The target was ADP-ribosyl cyclase/cyclic ADP-ribose hydrolase from Myrtoideae.

Target sequence: MDSGKSSEAGSSGAGGASSATDYEVFLSFRGLDTRQGFTDFLYHDMLDANIRVFLDKEELHVGKEIAGELPKAIEKSRIYVPIFSKGYASSVWCLRELAHMVECWKSKPSEKEIMPIFYDVGSDDVKLKSPLYVGALGEHEKKYGRERREKWEDALQSVSRIRGWELKSQGYVCFH

Starting nanobody, numbered sequentially: EVQLVESGGGLVQAGGSLRLSCVASGITRSSYWLAWYRQPPGNERDWVATIALIFPSYADSVKGRFTVSRDNAKNTLYLQMNSLEPEDTATYYCWDENRQIWGQGTLVTVSS

None of these binders was made or tested; all structures and binding effects are predictions.

## Trial 1

Incorporating Y32D in CDR1 and L53E in CDR2 was predicted to reduce affinity sharply. Binder Y32 had hydrogen-bonded to target E24 and R78, while L53 lay among target V25, M46, I51 and M115. The variant could not be placed reliably, plausibly because burying a carboxylate among those nonpolar residues is costly.

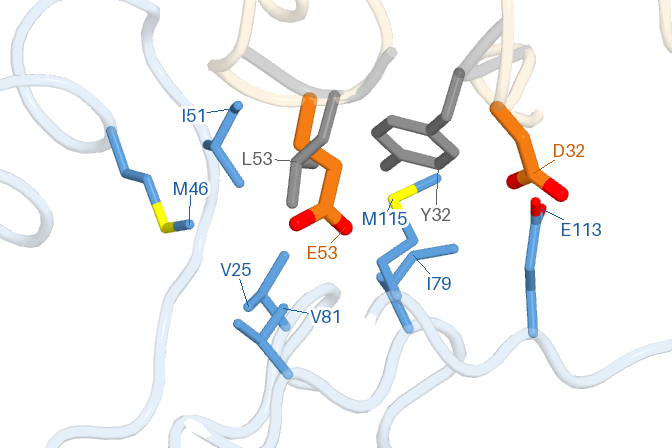
Y32D and L53E overlaid on the earlier pose near target V25, M46 and I79, with old side chains gray, new ones orange and target residues blue. Throughout, dashed lines are the polar contacts of just the one model drawn; a bond that most other predictions lack is treated as absent in the text.

## Trial 2

Computed against the starting design, W33Y in CDR1 with I54V in CDR2 was positive for binding. The tyrosine kept target M115 and F175 but gave up tryptophan's contacts with E113 and R163. The valine kept target M46 and exchanged L42 for D45. Smaller side chains may have fitted more comfortably. This variant became the template, the best design so far and the basis for further mutations.

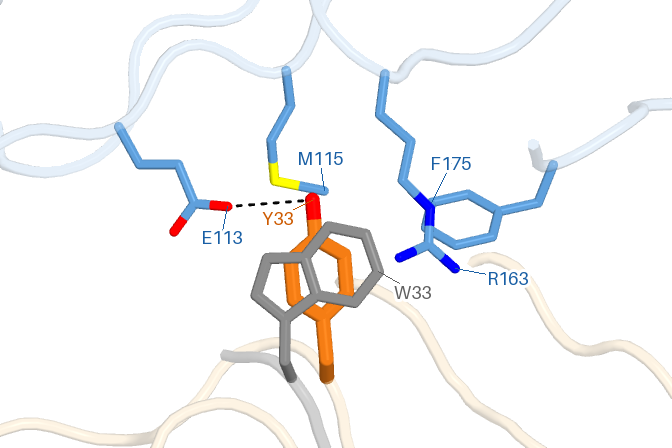
W33Y beside target E113, M115, R163 and F175.

## Trial 3

With F55L and P56T in CDR2, the binder was predicted to associate more readily, and it became the template. Leucine retained target L42, I117 and W165 while losing F38 and V173. Binder T56 only grazed target W165, but neighboring S57 now rested against it. Removing a ring or a rigid proline may have let the loop settle.

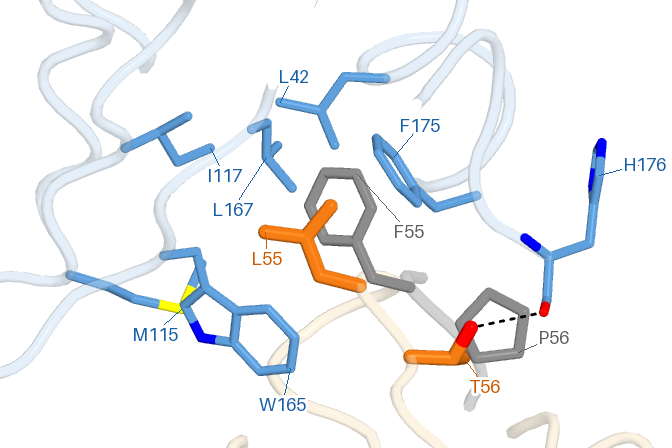
F55L and P56T near target L42, I117 and W165.

## Trial 4

Introducing Y32R and the CDR2 mutation A52I greatly decreased predicted affinity. Arginine formed a salt bridge with target E113 but lost I79, and isoleucine reached beyond target W165 to M115 and F175. Meanwhile, binder S30 lost its backbone hydrogen bond to target R78, and binder S57 left target W165. The new contacts apparently did not repay that disturbance.

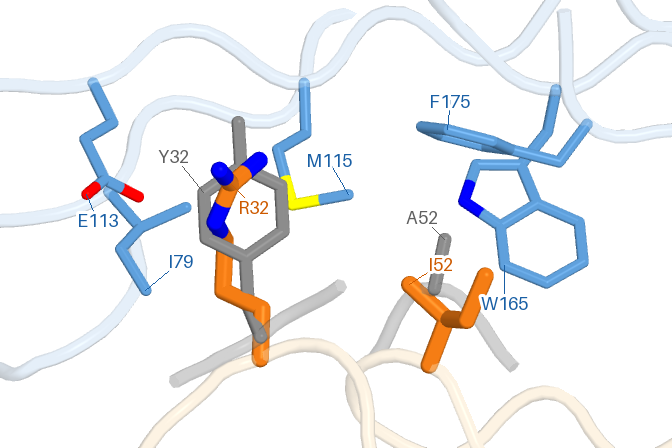
Y32R and A52I near target E113, M115 and W165.

## Trial 5

The variant with R29T in CDR1 and L53R showed far poorer predicted binding and no dependable pose. Threonine removed a positive charge near target R78, but arginine put one where leucine had met target V25, M46, I51, I79 and M115. Together with trial 1, this suggested that the hydrophobic patch disfavored either charge.

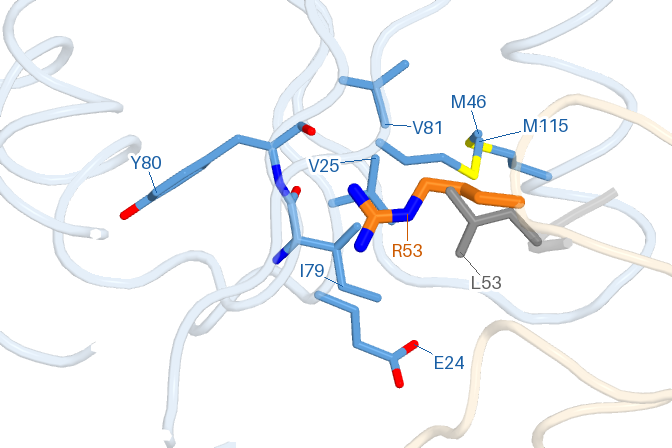
L53R overlaid on the earlier pose among target V25, M46, I79 and M115.

## Trial 6

Y33K and L55F, placed in the template, seemed unfavorable to modelled binding. Binder Y33 had leaned on target R163, whereas lysine found no lasting partner. Phenylalanine added target M115 to leucine's contacts, but binder S57 lost target W165. Either mutation could have been responsible.

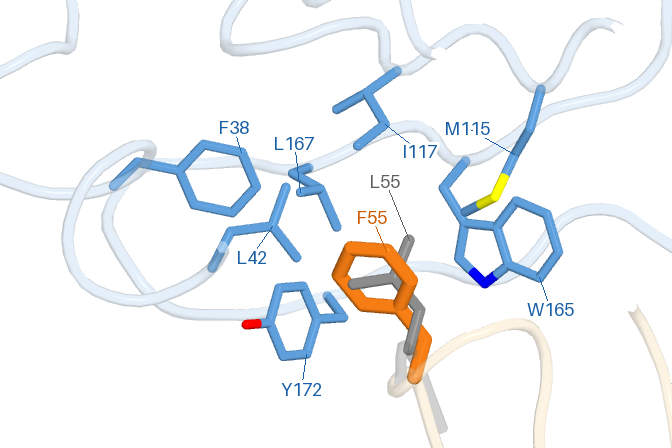
L55F among target L42, M115, I117 and W165.

## Trial 7

Incorporating Y33F and L55F was predicted to reduce affinity. The pose shifted: binder residue 33 moved from target R163 to I79, E113 and M115, and residue 55 added target F38 and M115. Binder framework residue D71 lost its hydrogen bond to target N50, so broader local packing may have come at a cost elsewhere.

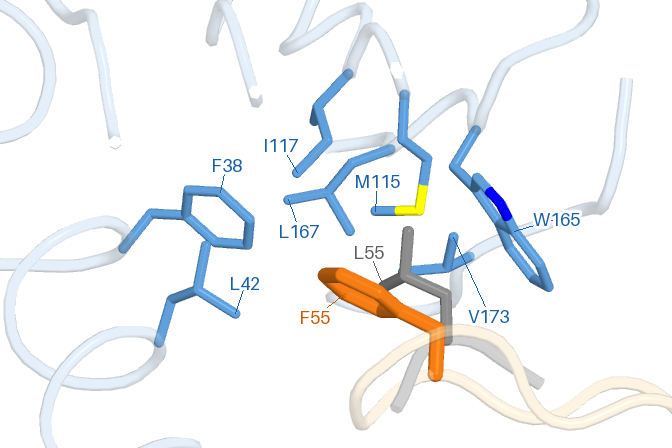
L55F near target F38, L42, M115 and W165.

## Trial 8

Computed against the template, Y33W with V54I was strongly negative for binding. Tryptophan added target M115 and W165, and isoleucine traded target M46 for L42. Binder D71 and N72 lost their hydrogen bonds to target N50 and A49, respectively. Restoring the larger pair may have pushed the framework away, consistent with trial 2.

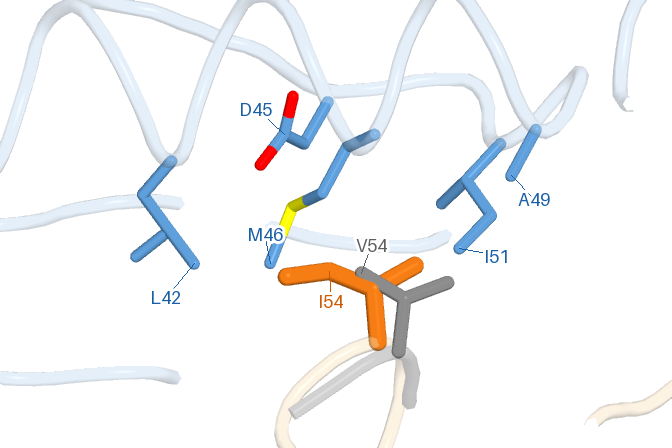
V54I near target L42, D45 and M46, with the old binder overlaid on the new pose.

## Trial 9

With Y32F and Y33L, the binder was expected to associate about as readily as the template, which was retained. Phenylalanine preserved packing against target I79, E113 and M115 without the hydrogen bond to E113. Leucine met target F175 instead of R163, and binder N72 gained a hydrogen bond to target E24. Neither tyrosine hydroxyl appeared essential in this combination.

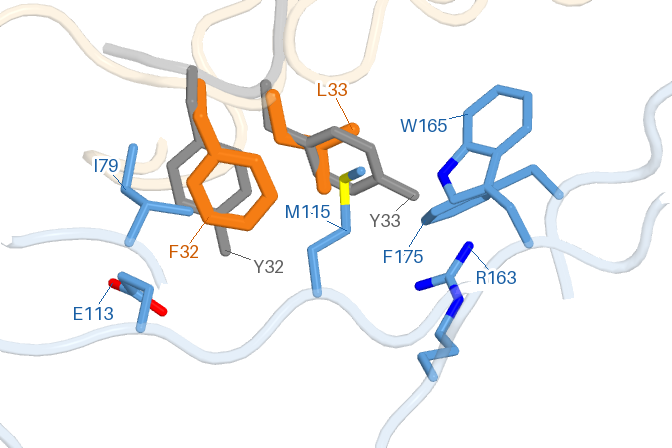
Y32F and Y33L near target I79, E113, M115 and F175.

## Trial 10

Introducing A52S and V54F greatly decreased predicted affinity and left the pose uncertain. The alanine had touched target W165, and the valine target helix residues D45 and M46. Serine may have suited the aromatic surface poorly, or phenylalanine may have crowded the helix.

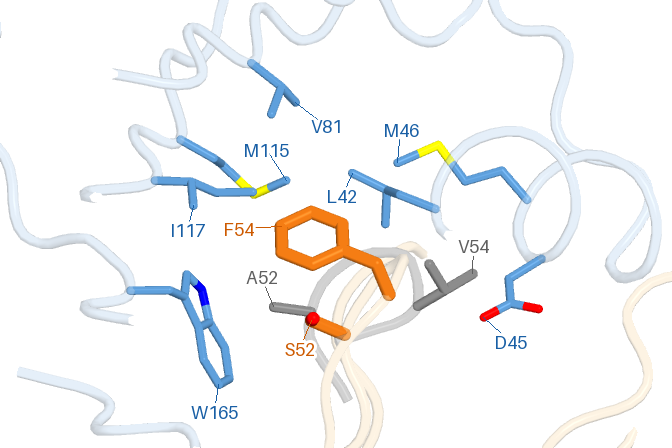
A52S and V54F near target D45, M46 and W165.

## Trial 11

The R29Y and Y32P variant showed better predicted binding and became the template. Tyrosine kept contact with target R78 without arginine's like charge. Proline held only target I79, giving up E113 and M115, while binder Y33 gained target M115 and binder T50 gained target F175. Binder N72 also hydrogen-bonded to target E24. Reduced repulsion, a stiffer CDR1 or both could explain the gain.

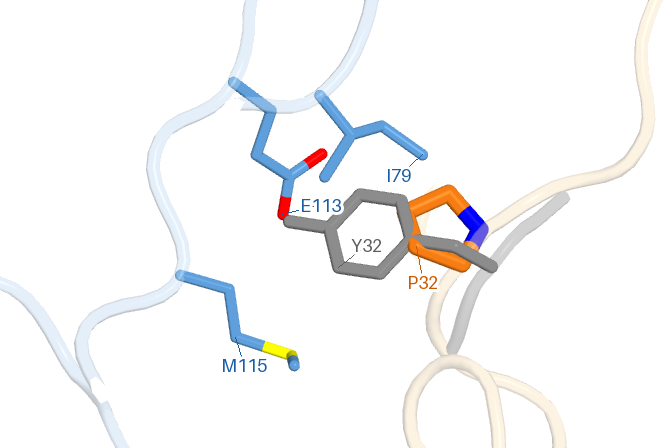
Y32P beside target I79, E113 and M115.

## Trial 12

Y33F and V54L seemed highly unfavorable to modelled binding, and no reliable pose emerged. Binder Y33 had lain against target M115, R163 and F175, and V54 against the target helix. Leucine may have been too long there, although the contacts did not explain so large a loss from such conservative mutations.

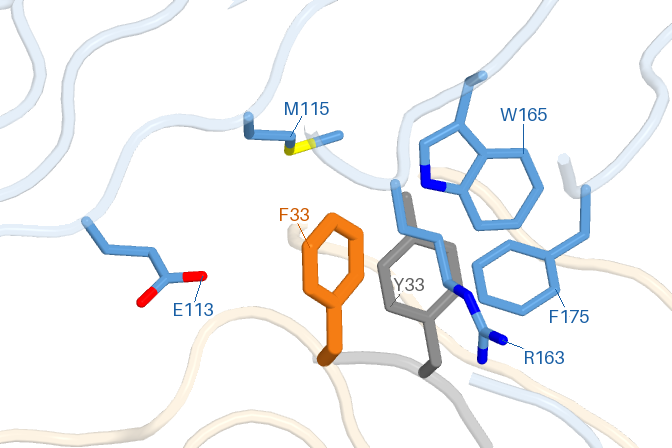
Y33F near target M115, R163 and F175.

## Trial 13

Incorporating Y33D and V54P was predicted to reduce affinity severely, with no credible placement on the target. Aspartate replaced the ring covering target M115 and F175 with a short, charged group. Proline removed a backbone hydrogen-bond donor and may have distorted CDR2 beside target D45 and M46.

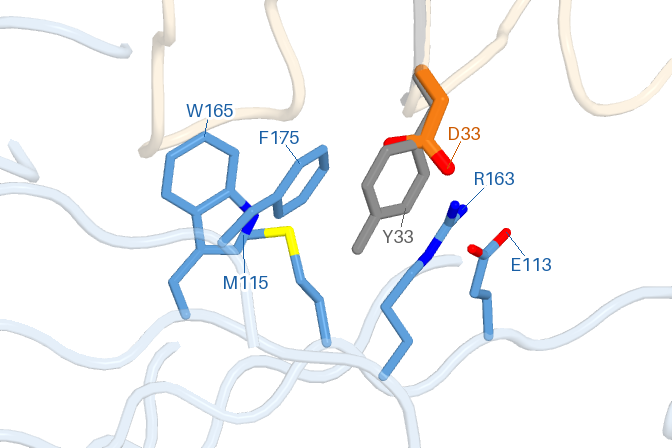
Y33D overlaid on the earlier pose near target M115, R163 and F175.

## Trial 14

Computed against the template, L53K with V54I was strongly negative for binding, and the pose was unresolved. Lysine brought a charge to where leucine had contacted target V25, M46, I79 and M115. That was a likely cause, though enlarging binder residue 54 may also have contributed.

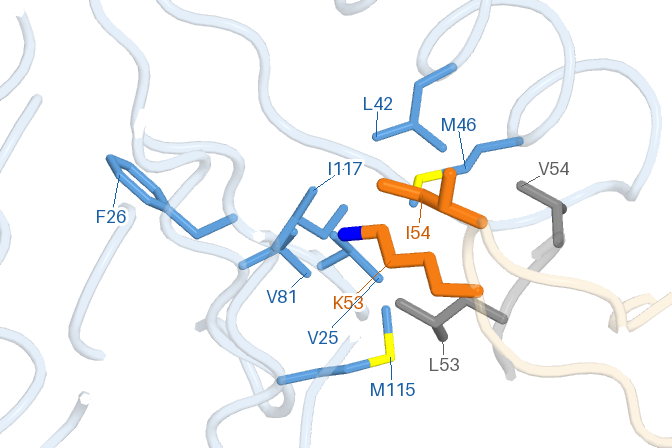
L53K and V54I overlaid on the earlier pose near target V25, M46 and M115.

## Trial 15

With L55M and the CDR3 mutation E97N, the binder was predicted to associate far less readily. Methionine kept leucine's partners and added target F38. Asparagine replaced the salt bridge to target R163 with packing and a hydrogen bond to its backbone. Losing the charge pair may have mattered, as may the broken hydrogen bond between binder D71 and target N50.

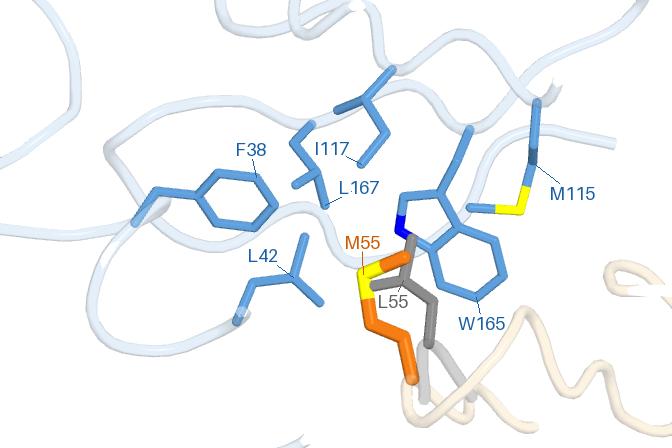
L55M among target F38, L42, I117 and W165.

## Trial 16

Introducing Y29Q and the CDR2 mutation S57Y greatly decreased predicted affinity, leaving no trustworthy pose. Glutamine removed the ring that had rested on target R78. Tyrosine may have been too bulky where the small serine had met target W165.

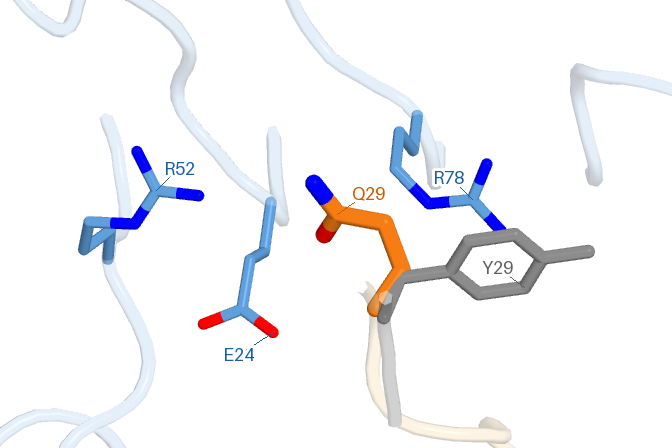
Y29Q overlaid on the earlier pose near target E24, R52 and R78.

## Trial 17

The Y29F and Y33S variant showed poorer predicted binding. Phenylalanine still touched target R78, but serine held none of tyrosine's contacts with target M115, R163 and F175. The pose shifted, binder L55 left target L42, and framework hydrogen bonds to target N50 and E24 disappeared. Lost packing at binder position 33 was a plausible cause.

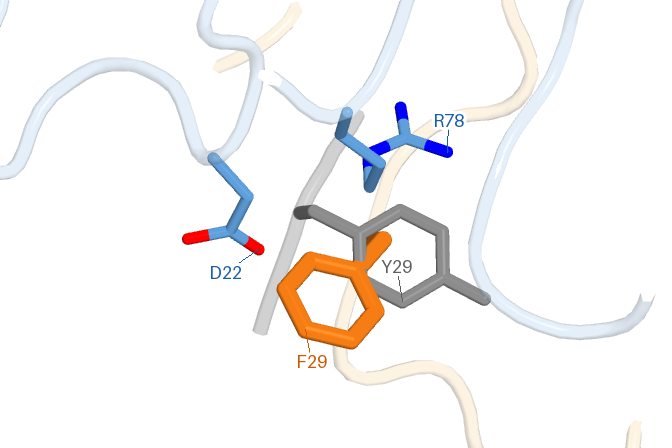
Y29F near target D22 and R78.

## The resulting design

The best design came from trial 11. It carried R29Y, Y32P, W33Y, I54V, F55L and P56T, and was predicted to bind far better than the starting nanobody.

Final sequence: EVQLVESGGGLVQAGGSLRLSCVASGITYSSPYLAWYRQPPGNERDWVATIALVLTSYADSVKGRFTVSRDNAKNTLYLQMNSLEPEDTATYYCWDENRQIWGQGTLVTVSS

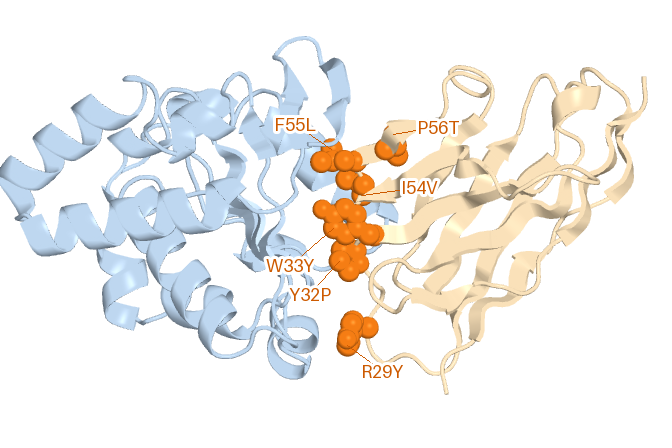
The final complex, with the target pale blue, the binder pale orange and mutated side chains as orange spheres.

Because mutations came in pairs, preferences at single positions remained inferences. The predictions favored a compact, nonpolar CDR2: L53 against target V25, M46, I79 and M115, V54 against target D45 and M46, and L55 against target L42, I117 and W165. Small residues at binder positions 52 and 57 suited target W165.

In CDR1, they favored an uncharged aromatic at 29 beside target R78, proline at 32 against target I79, and tyrosine at 33 across target M115, R163 and F175. Polar contacts surrounded this core: binder D71 with target N50, binder N72 with target E24 and A49, and binder E97 and N98 with target R163 and E113, respectively.

The predictions disfavored variants with a charge at binder position 53, added bulk at 52, 54, 55 or 57, a charged or very small residue at 33, or no acid at 97. Extra contacts often accompanied weaker predicted binding when existing ones were lost elsewhere.